Designing an antibody against a tautomerase-like protein

A tryptophan, set in a helix beside small hydrophobic side chains, is the landmark of this site on a 4-oxalocrotonate tautomerase-like domain-containing protein. The binder is an antibody Fv. Every structure and binding outcome here comes from computation, not measurement.

Target: MPHLTVQIREETLDGSIESKLIRALTDAVAAVVGDWARAVAVVELFGVPEHRWGTGGIPGEAPAPVITLVMREGGLTHPQIPDAPARLIKSLTEAAVTVLGEAVRKQVTVLIAGVPAGRSGVGGDVV

Starting design: VH: QITLKESGPTLVKPTQTLTLTCTFSGFSLSLPGMAVSWIRQPPGKALEWLALIFSNDLKYNNPSLKSRLTVTKDTSKNQVVLTMTNMDPVDTATYYCARSFQTFAFDYWGQGTLVTVSS VL: DIQMTQSPSSLSTSVGDRVTITCRASQGVSYMLAWYQQKPGKAPKLLIDEAFSLRSGVASRFSGSGSGTDFTFTISSLQPEDVATYFCQQGNGTPLTFGQGTKLEIK

Structure prediction before any mutation:
């Protein structure tokens, strides 16, 4: 289930980095949770134009990128992957920096959401 | 309601090519992370995974059988097809198709079809 | 290839007893370990995935645990309908591999 969404400045998505970013983020998840994730992780990239980012109700420049990882809760609390959330945050940040450059490091935001058993579905069926 | 069903010949002679079709309903192989595998079980023996195909056409074959196996899909027909060349009596088994979604655990299985390889 | 070694190969016990089946992987499989129940002439049924996660509609007497390369499947109180063969399966990497099975019977 690892599903990643990335909000990034629209101008950055110019065709030159998308494949590399998708691969790097996929590899970053797999480095923490296991090689199985290389085959199944989903990454979606979203460009955010200037003035479509707001803080405190005020539109402004995006402090991009924002990376959100959603996965089953068991992988985040599993005893065989100690400190998985912290390791995922670090791994995903390094992946973004590798592709987008060191200048973005202090602006990379990583959010991790765990999905409890019974809370994910496909085609109307709980999976 | 999710179902999978294996179809094809039940008797094959040694050296012949086996073609099995998995026809499924209640889900689409066009969904990202959805996959169908072929798995066999010789009588009284352990399950052996053969091949897997993802919605994005990424394919994995068991290396012990790699040159003998071809897996393909037809998403519009809800079908996955296994072709296995140079059949031998040791390939006698019940053949299953099974799905997985964003993992390699198989949550739905077909009923299986027994394929006997003999002269 | 990751070999999955299951023990015991067979087990005979009484209704109401606690049943424990173990599965050992030849190398690390993360948390990607599944348990299946198979009754004669039927396809396997997925009971547990991700080592601990009980599938929807599966009775709460079934549970899974594991540490390192060692995984355990437990039936807290054996019921007559639990007579079956049980298999573990690793899903960390291809080729996907299964344990040899544990045949569970009632005395």
């Amino acid at each position: 289930m690892p599903h990643l969404t990335v909000q990034i400045r629209e101008e950055t998505l110019d065709g030159s980095i998308e494949s590399k970013l998708i691969r790097a983020l996929t590899d970053a998840v797999a480095a923490v949770v296991g090689d199985w994730a290389r085959a199944v992780a989903v990454v979606e990239l979203f460009g955010v134009p200037e003035h479509r980012w707001g803080t405190g109700g005020i539109p402004g420049e995006a402090p991009a990128p924002v990376i959100t990882l959603v996965m089953r809760e068991g992988g985040l609390t599993h005893p065989q992957i100690p400190d998985a959330p912290a390791r995922l945050i670090k791994s995903l940040t390094e992946a973004a920096v590798t592709v987008l450059g060191e200048a973005v490091r202090k602006q990379v935001t990583v959010l991790i959401a765990g999905v409890p058993a019974g809370r994910s579905g496909v085609g109307g069926d709980v999976v | 309601q999710i179902t999978l069903k294996e179809s094809g010949p039940t008797l094959v002679k040694p050296t012949q090519t086996l073609t099995l079709t998995c026809t499924f309903s209640g889900f689409s192989l066009s969904l990202p992370g959805m996959a169908v595998s072929w798995i066999r079980q010789p009588p009284g023996k352990a399950l052996e995974w053969l091949a897997l195909i993802f919605s994005n056409d990424l394919k994995y074959n068991n290396p012990s059988l790699k040159s003998r196996l071809t897996v393909t899909k037809d998403t519009s027909k809800n079908q996955v097809v296994l072709t296995m060349t140079n059949m031998d009596p040791v390939d006698t088994a019940t053949y299953y198709c099974a799905r997985s979604f964003q993992t390699f655990a198989f949550d739905y299985w077909g009923q299986g079809t027994l394929v006997t390889v003999s002269s | 290839d990751i070999q999955m070694t299951q023990s015991p190969s067979s087990l005979s016990t009484s209704v109401g007893d606690r049943v424990t089946i173990t599965c050992r992987a030849s190398q690390g499989v993360s948390y990607m370990l599944a348990w299946y129940q198979q009754k004669p002439g039927k396809a396997p049924k997925l009971l547990i995935d991700e080592a601990f996660s009980l599938r929807s509609g599966v009775a709460s007497r079934f549970s899974g645990s594991g540490s390192g390369t060692d995984f355990t499947f437990t039936i807290s109180s054996l019921q007559p309908e639990d007579v079956a063969t049980y298999f573990c399966q690793q899903g960390n990497g291809t080729p996907l591999t299964f344990g040899q099975g544990t045949k569970l019977e009632i005395k």

Numbering runs sequentially along each chain. Binder residues carry VH or VL, and all others are the target's. Each mutant is built on and compared with the incumbent, the best design so far.

The first mutant has asparagine in place of VH Leu58, tyrosine in place of VH Phe104 and serine in place of VL Gly93. Of the old residues, only the phenylalanine steadily touches the target, at Trp36 and Ala39. Does the binder hold on any differently?

Result: Yes, it is predicted to hold on better, and becomes the incumbent. The tyrosine keeps only Trp36 and the other two make no steady contact, leaving the gain unexplained.

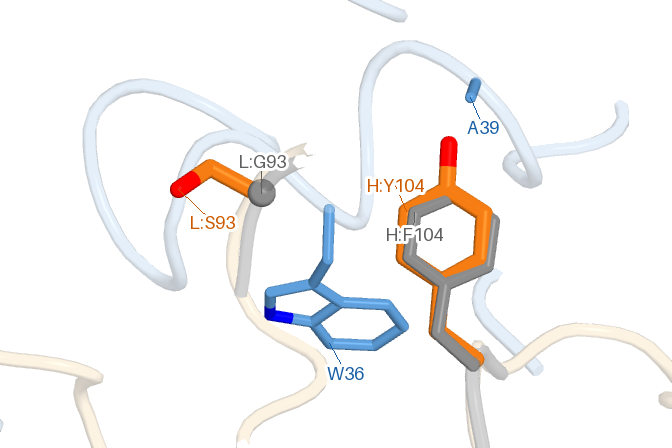
Tyrosine in place of VH Phe104 and serine in place of VL Gly93, with old side chains gray, new ones orange, and the target's Trp36 and Ala39 blue. In every panel, a dashed line is a polar contact in that particular model; the description keeps to bonds found in a majority of the models.

VL Asp49, in the framework, forms a salt bridge with Arg72. Does tyrosine in its place leave the target bound more firmly?

Result: No, less firmly in the prediction. The tyrosine only grazes Arg72, while VL Glu50 stops resting against that arginine and VL Arg55 loses its hydrogen bond to Val127. A bulky neutral ring probably unsettles this charged cluster.

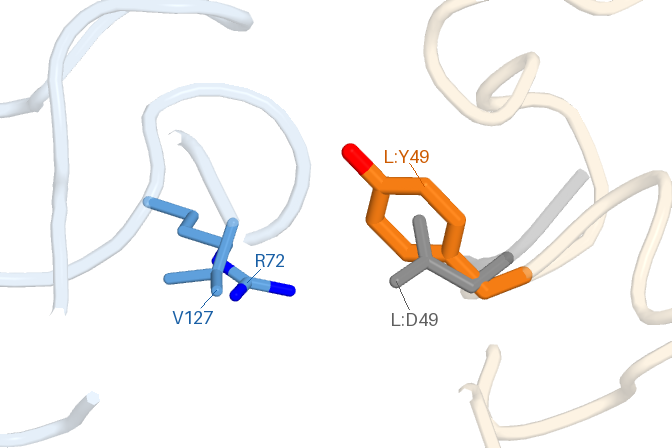
Tyrosine in place of VL Asp49, with Arg72 and Val127.

VH Pro32 brushes Val42, VL Met32 lies against Trp36, and VL Arg55, near Arg72, hydrogen-bonds to the Val127 backbone. Does arginine in place of the proline, with glutamine in place of each of the others, reduce binding?

Result: Yes, predicted binding falls sharply. No reliable pose emerges, and the loss cannot be assigned to one mutation.

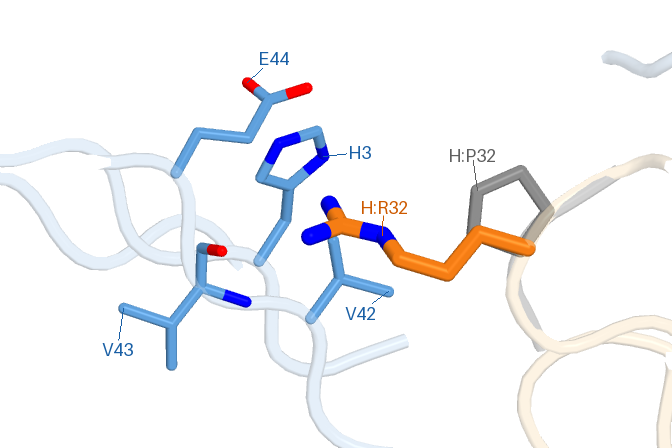
Arginine in place of VH Pro32, overlaid on the earlier pose, with His3, Val42, Val43 and Glu44.

VH Phe54 rests on the helical residues Ala39 and Val40. Judge leucine in its place: does binding drop?

Result: Yes, computed binding drops steeply. Leucine hardly reaches either residue, although VH Tyr104 picks up Val40. These small side chains seem to need a broad ring to cover them.

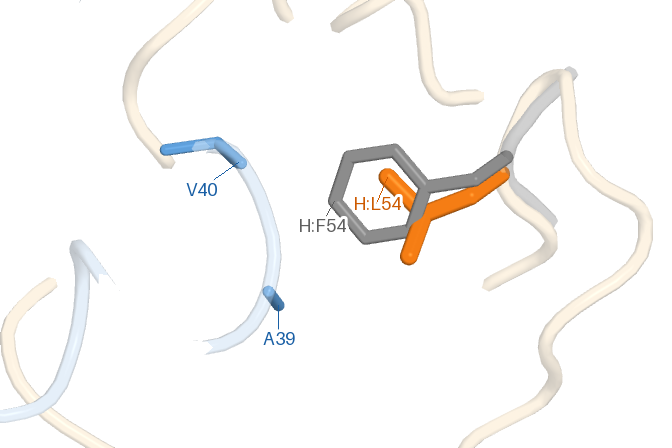
Leucine in place of VH Phe54, with Ala39 and Val40.

Next come glycine in place of VH Arg99, which skims Val122 and Val127; arginine in place of VH Tyr104, which touches Trp36; and tryptophan in place of VL Phe52, which touches His78. Do they compromise binding?

Result: Yes, modelled binding is compromised. The arginine keeps Trp36, the tryptophan shifts to Pro79 and the glycine has no steady partner. Val127 passes from VH Phe101 to VH Tyr108, and hydrogen bonds to the backbones of Val33 and Trp36 disappear, which may explain the loss.

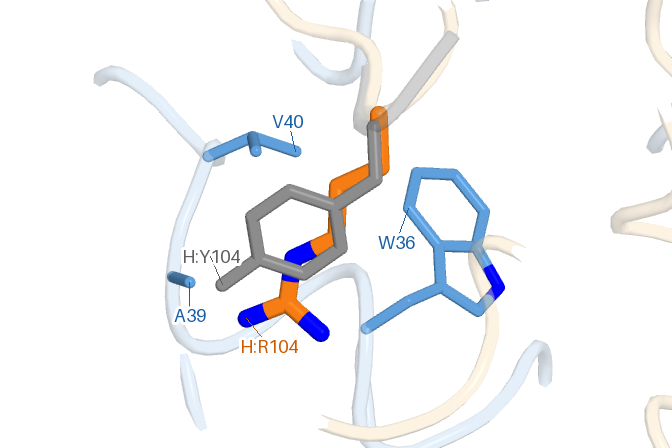
Arginine in place of VH Tyr104, with Trp36, Ala39 and Val40.

Consider valine in place of VH Pro32, tryptophan in place of VH Arg99 and tyrosine in place of VH Phe101. The proline grazes Val42, while the phenylalanine presses on Val122 and Val127, which the arginine just reaches. True or false: this impairs recognition?

Result: False, predicted recognition stays about steady, and the incumbent remains. Valine settles against Val42, tryptophan covers Val122 and Val127, and Asp125 gains hydrogen bonds, but tyrosine keeps only Val122. The added contacts bring no clear benefit.

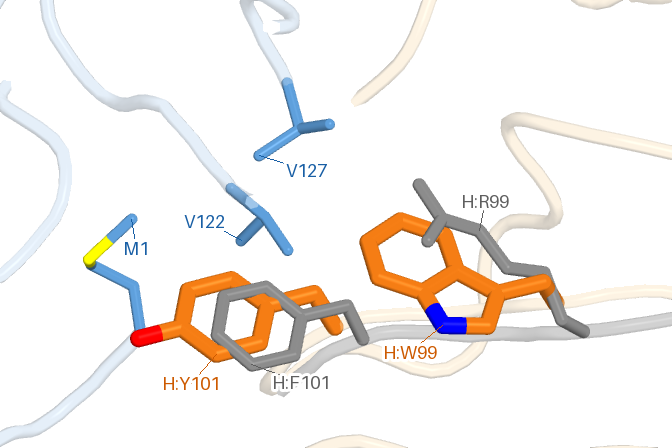
Tyrosine in place of VH Phe101 and tryptophan in place of VH Arg99, with Met1, Val122 and Val127.

VH Thr103, in CDR-H3, lightly touches Met1 and Val40. If we put histidine in its place, does the hold change?

Result: Yes, this mutant is expected to hold on better, and is the new incumbent. Histidine lies against Trp36, VL Ser30 and VL Tyr31 engage Gln80, and VL Glu50 gains a backbone hydrogen bond to His78. These gains apparently outweigh losing a backbone bond with Met1 and contacts with Arg72, including the VL Asp49 salt bridge.

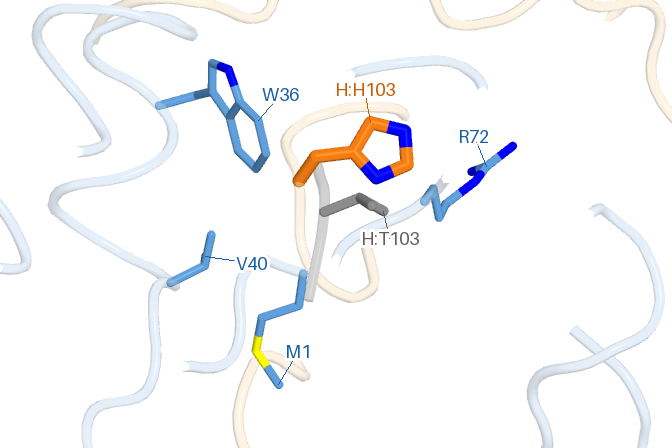
Histidine in place of VH Thr103, with Met1, Trp36, Val40 and Arg72.

VL Tyr31, in CDR-L1, now nestles among Trp36, Gly75, His78, Gln80 and Ile81. Would phenylalanine in its place bind the target more firmly?

Result: No, far less firmly, as modelled. The ring retains only His78, VH His103 leaves Trp36, and the new hydrogen bonds to Gln80 and His78 vanish. Only a hydroxyl is removed, so that group likely helps seat the ring.

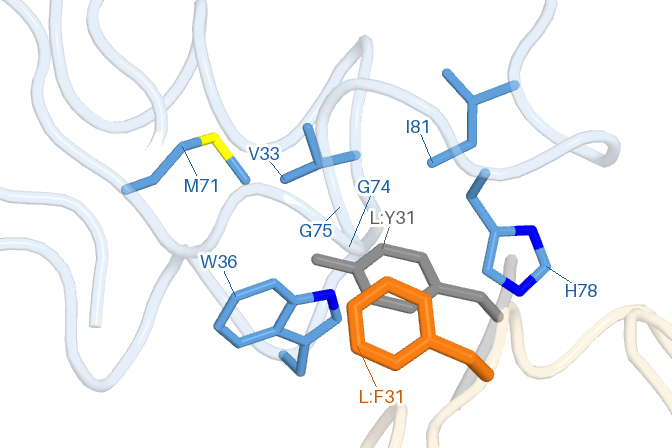
Phenylalanine in place of VL Tyr31, with Trp36, Gly75, His78 and Ile81.

VL Ala51, in CDR-L2, just brushes His78. Does glutamine in its place reduce binding?

Result: Yes, it greatly reduces predicted binding. Glutamine reaches Arg72 and Gly74, and the Met1 backbone bond and Arg72 salt bridge return, but the recent Gln80 and His78 contacts go. The longer side chain may push that target loop away.

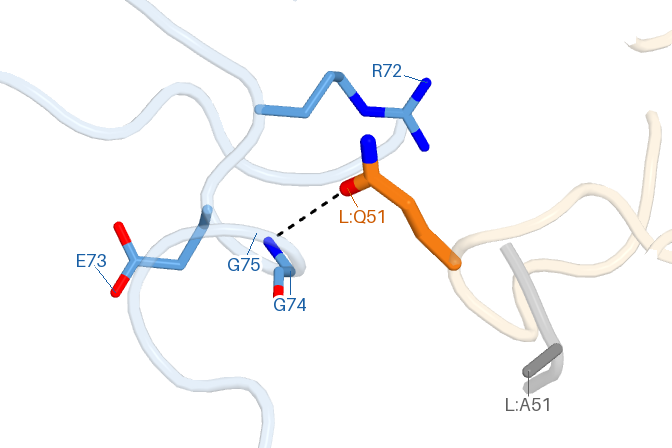
Glutamine in place of VL Ala51, with the old binder overlaid on the new pose beside Arg72, Glu73, Gly74 and Gly75.

Judge arginine in place of VH Tyr60, which skims Ala39, together with serine in place of VL Tyr31, which spans Trp36 and the His78 loop. Does binding drop?

Result: Yes, computed binding drops heavily, with no dependable pose. Losing the VL ring is a plausible cause, though neither mutation is tested alone.

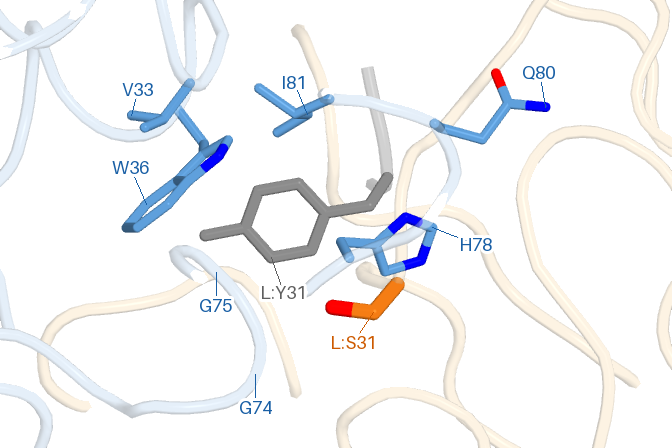
Serine in place of VL Tyr31, with Trp36, Gly75, His78, Gln80 and Ile81.

Take leucine in place of VH Phe54, glutamate in place of VH Gln102 and asparagine in place of VH His103. The phenylalanine covers Ala39 and Val40, the glutamine touches and hydrogen-bonds to Met1, and the histidine meets Trp36. Is binding compromised?

Result: Yes, severely so in the prediction. The pose is too uncertain to read, but the leucine, already costly alone, could be enough.

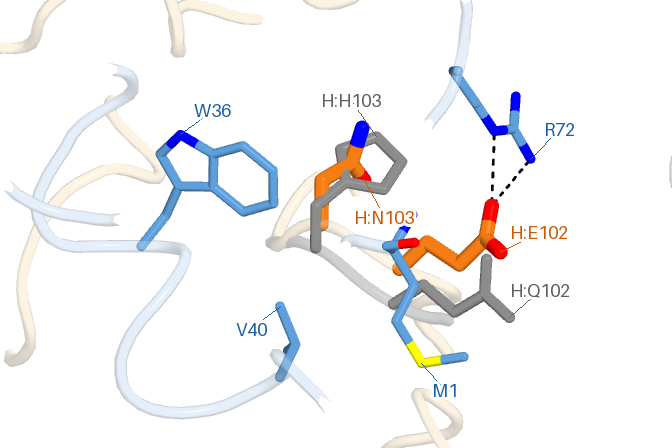
Glutamate in place of VH Gln102 and asparagine in place of VH His103, with Met1, Trp36, Val40 and Arg72.

VH Leu31 leans on Val122, and VH Phe54 on Ala39 and Val40. Tyrosine in place of the first and methionine in place of the second would impair recognition. True?

Result: True, modelled recognition is greatly impaired. Both keep their partners, and tyrosine adds Gly123. Arg72 and Gln80 gain contacts elsewhere, but VL Ser30 loses its bond to Gln80, and VH Tyr104 and VL Tyr31 both leave Trp36. Uncovering that tryptophan may be the main cost.

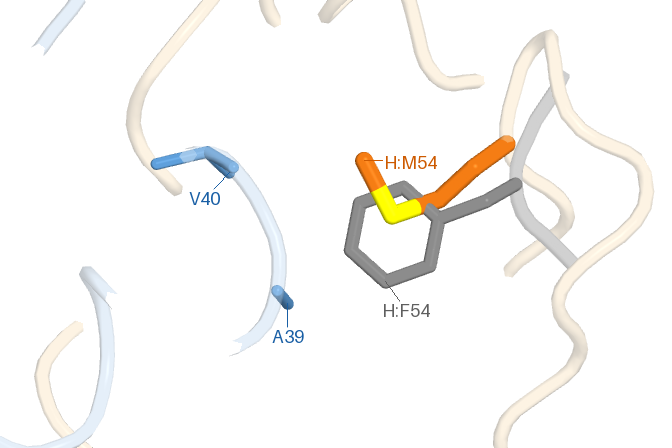
Methionine in place of VH Phe54, with Ala39 and Val40.

VH Pro32 now grazes Met1, while VH Phe101 sits on Val122 and Val127. With alanine in place of the proline and tyrosine in place of the phenylalanine, does the binder hold on differently?

Result: Yes, it is predicted to lose much of its hold. Alanine brushes Val42 and tyrosine keeps both valines, so local contacts explain little. Farther off, VL Tyr31 loses Gln80 and VL Ser93 loses a hydrogen bond to Asp35, suggesting a shifted fit.

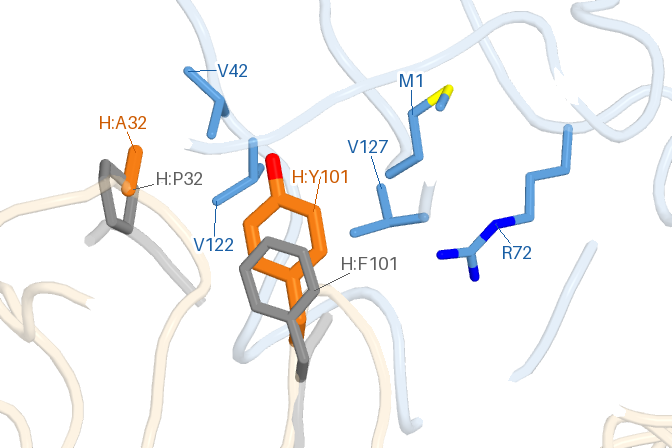
Tyrosine in place of VH Phe101 and alanine in place of VH Pro32, with Met1, Val42, Val122 and Val127.

VH Leu31 touches Val122, and VH Tyr104 touches Trp36. Do threonine in place of the leucine and phenylalanine in place of the tyrosine leave the target bound more firmly?

Result: Yes, more firmly by prediction, and both mutations are kept. Threonine holds Val122, while phenylalanine touches Ala39 as well as Trp36. That wider nonpolar contact may help, but neither mutation is isolated.

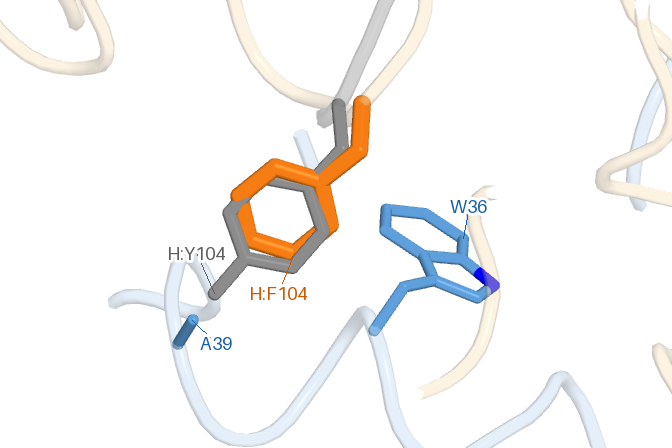
Phenylalanine in place of VH Tyr104, with Trp36 and Ala39.

This last mutant is the best overall, with a confidently modelled interface and far better predicted binding than the start. It carries VH Thr31, VH Asn58, VH His103 and VL Ser93, with VH Phe104 restored.

Final design: VH: QITLKESGPTLVKPTQTLTLTCTFSGFSLSTPGMAVSWIRQPPGKALEWLALIFSNDNKYNNPSLKSRLTVTKDTSKNQVVLTMTNMDPVDTATYYCARSFQHFAFDYWGQGTLVTVSS VL: DIQMTQSPSSLSTSVGDRVTITCRASQGVSYMLAWYQQKPGKAPKLLIDEAFSLRSGVASRFSGSGSGTDFTFTISSLQPEDVATYFCQQGNSTPLTFGQGTKLEIK

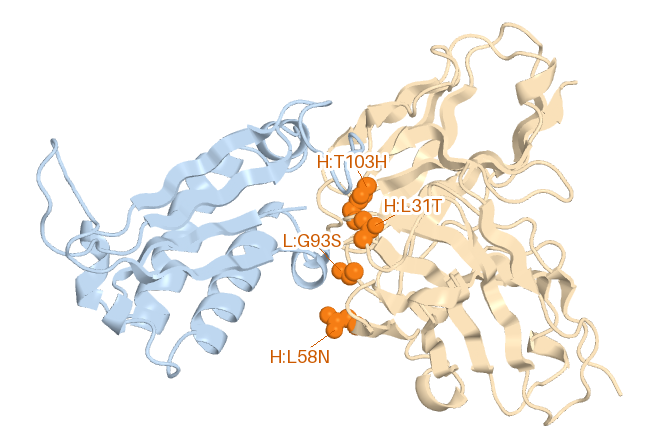
The final complex, with the target pale blue, the binder pale orange and side chains that differ from the start as orange spheres.

The predictions favor surrounding Trp36 with rings, namely VH His103, VH Phe104 and VL Tyr31, supported by VL Met32 and a backbone hydrogen bond from VL Asn92. That tyrosine, hydroxyl intact, also reaches the loop bearing His78 and Gln80. Aromatic VH Phe54 suits Ala39 and Val40, while VH Phe101 covers Val122 and Val127, though its role is never tested alone.

They also favor keeping VL Ala51 small and VL Asp49 rather than a bulky ring. Avoid trading VH Phe54 for a nonaromatic side chain, or gaining contacts elsewhere at the expense of Trp36, His78 and Gln80.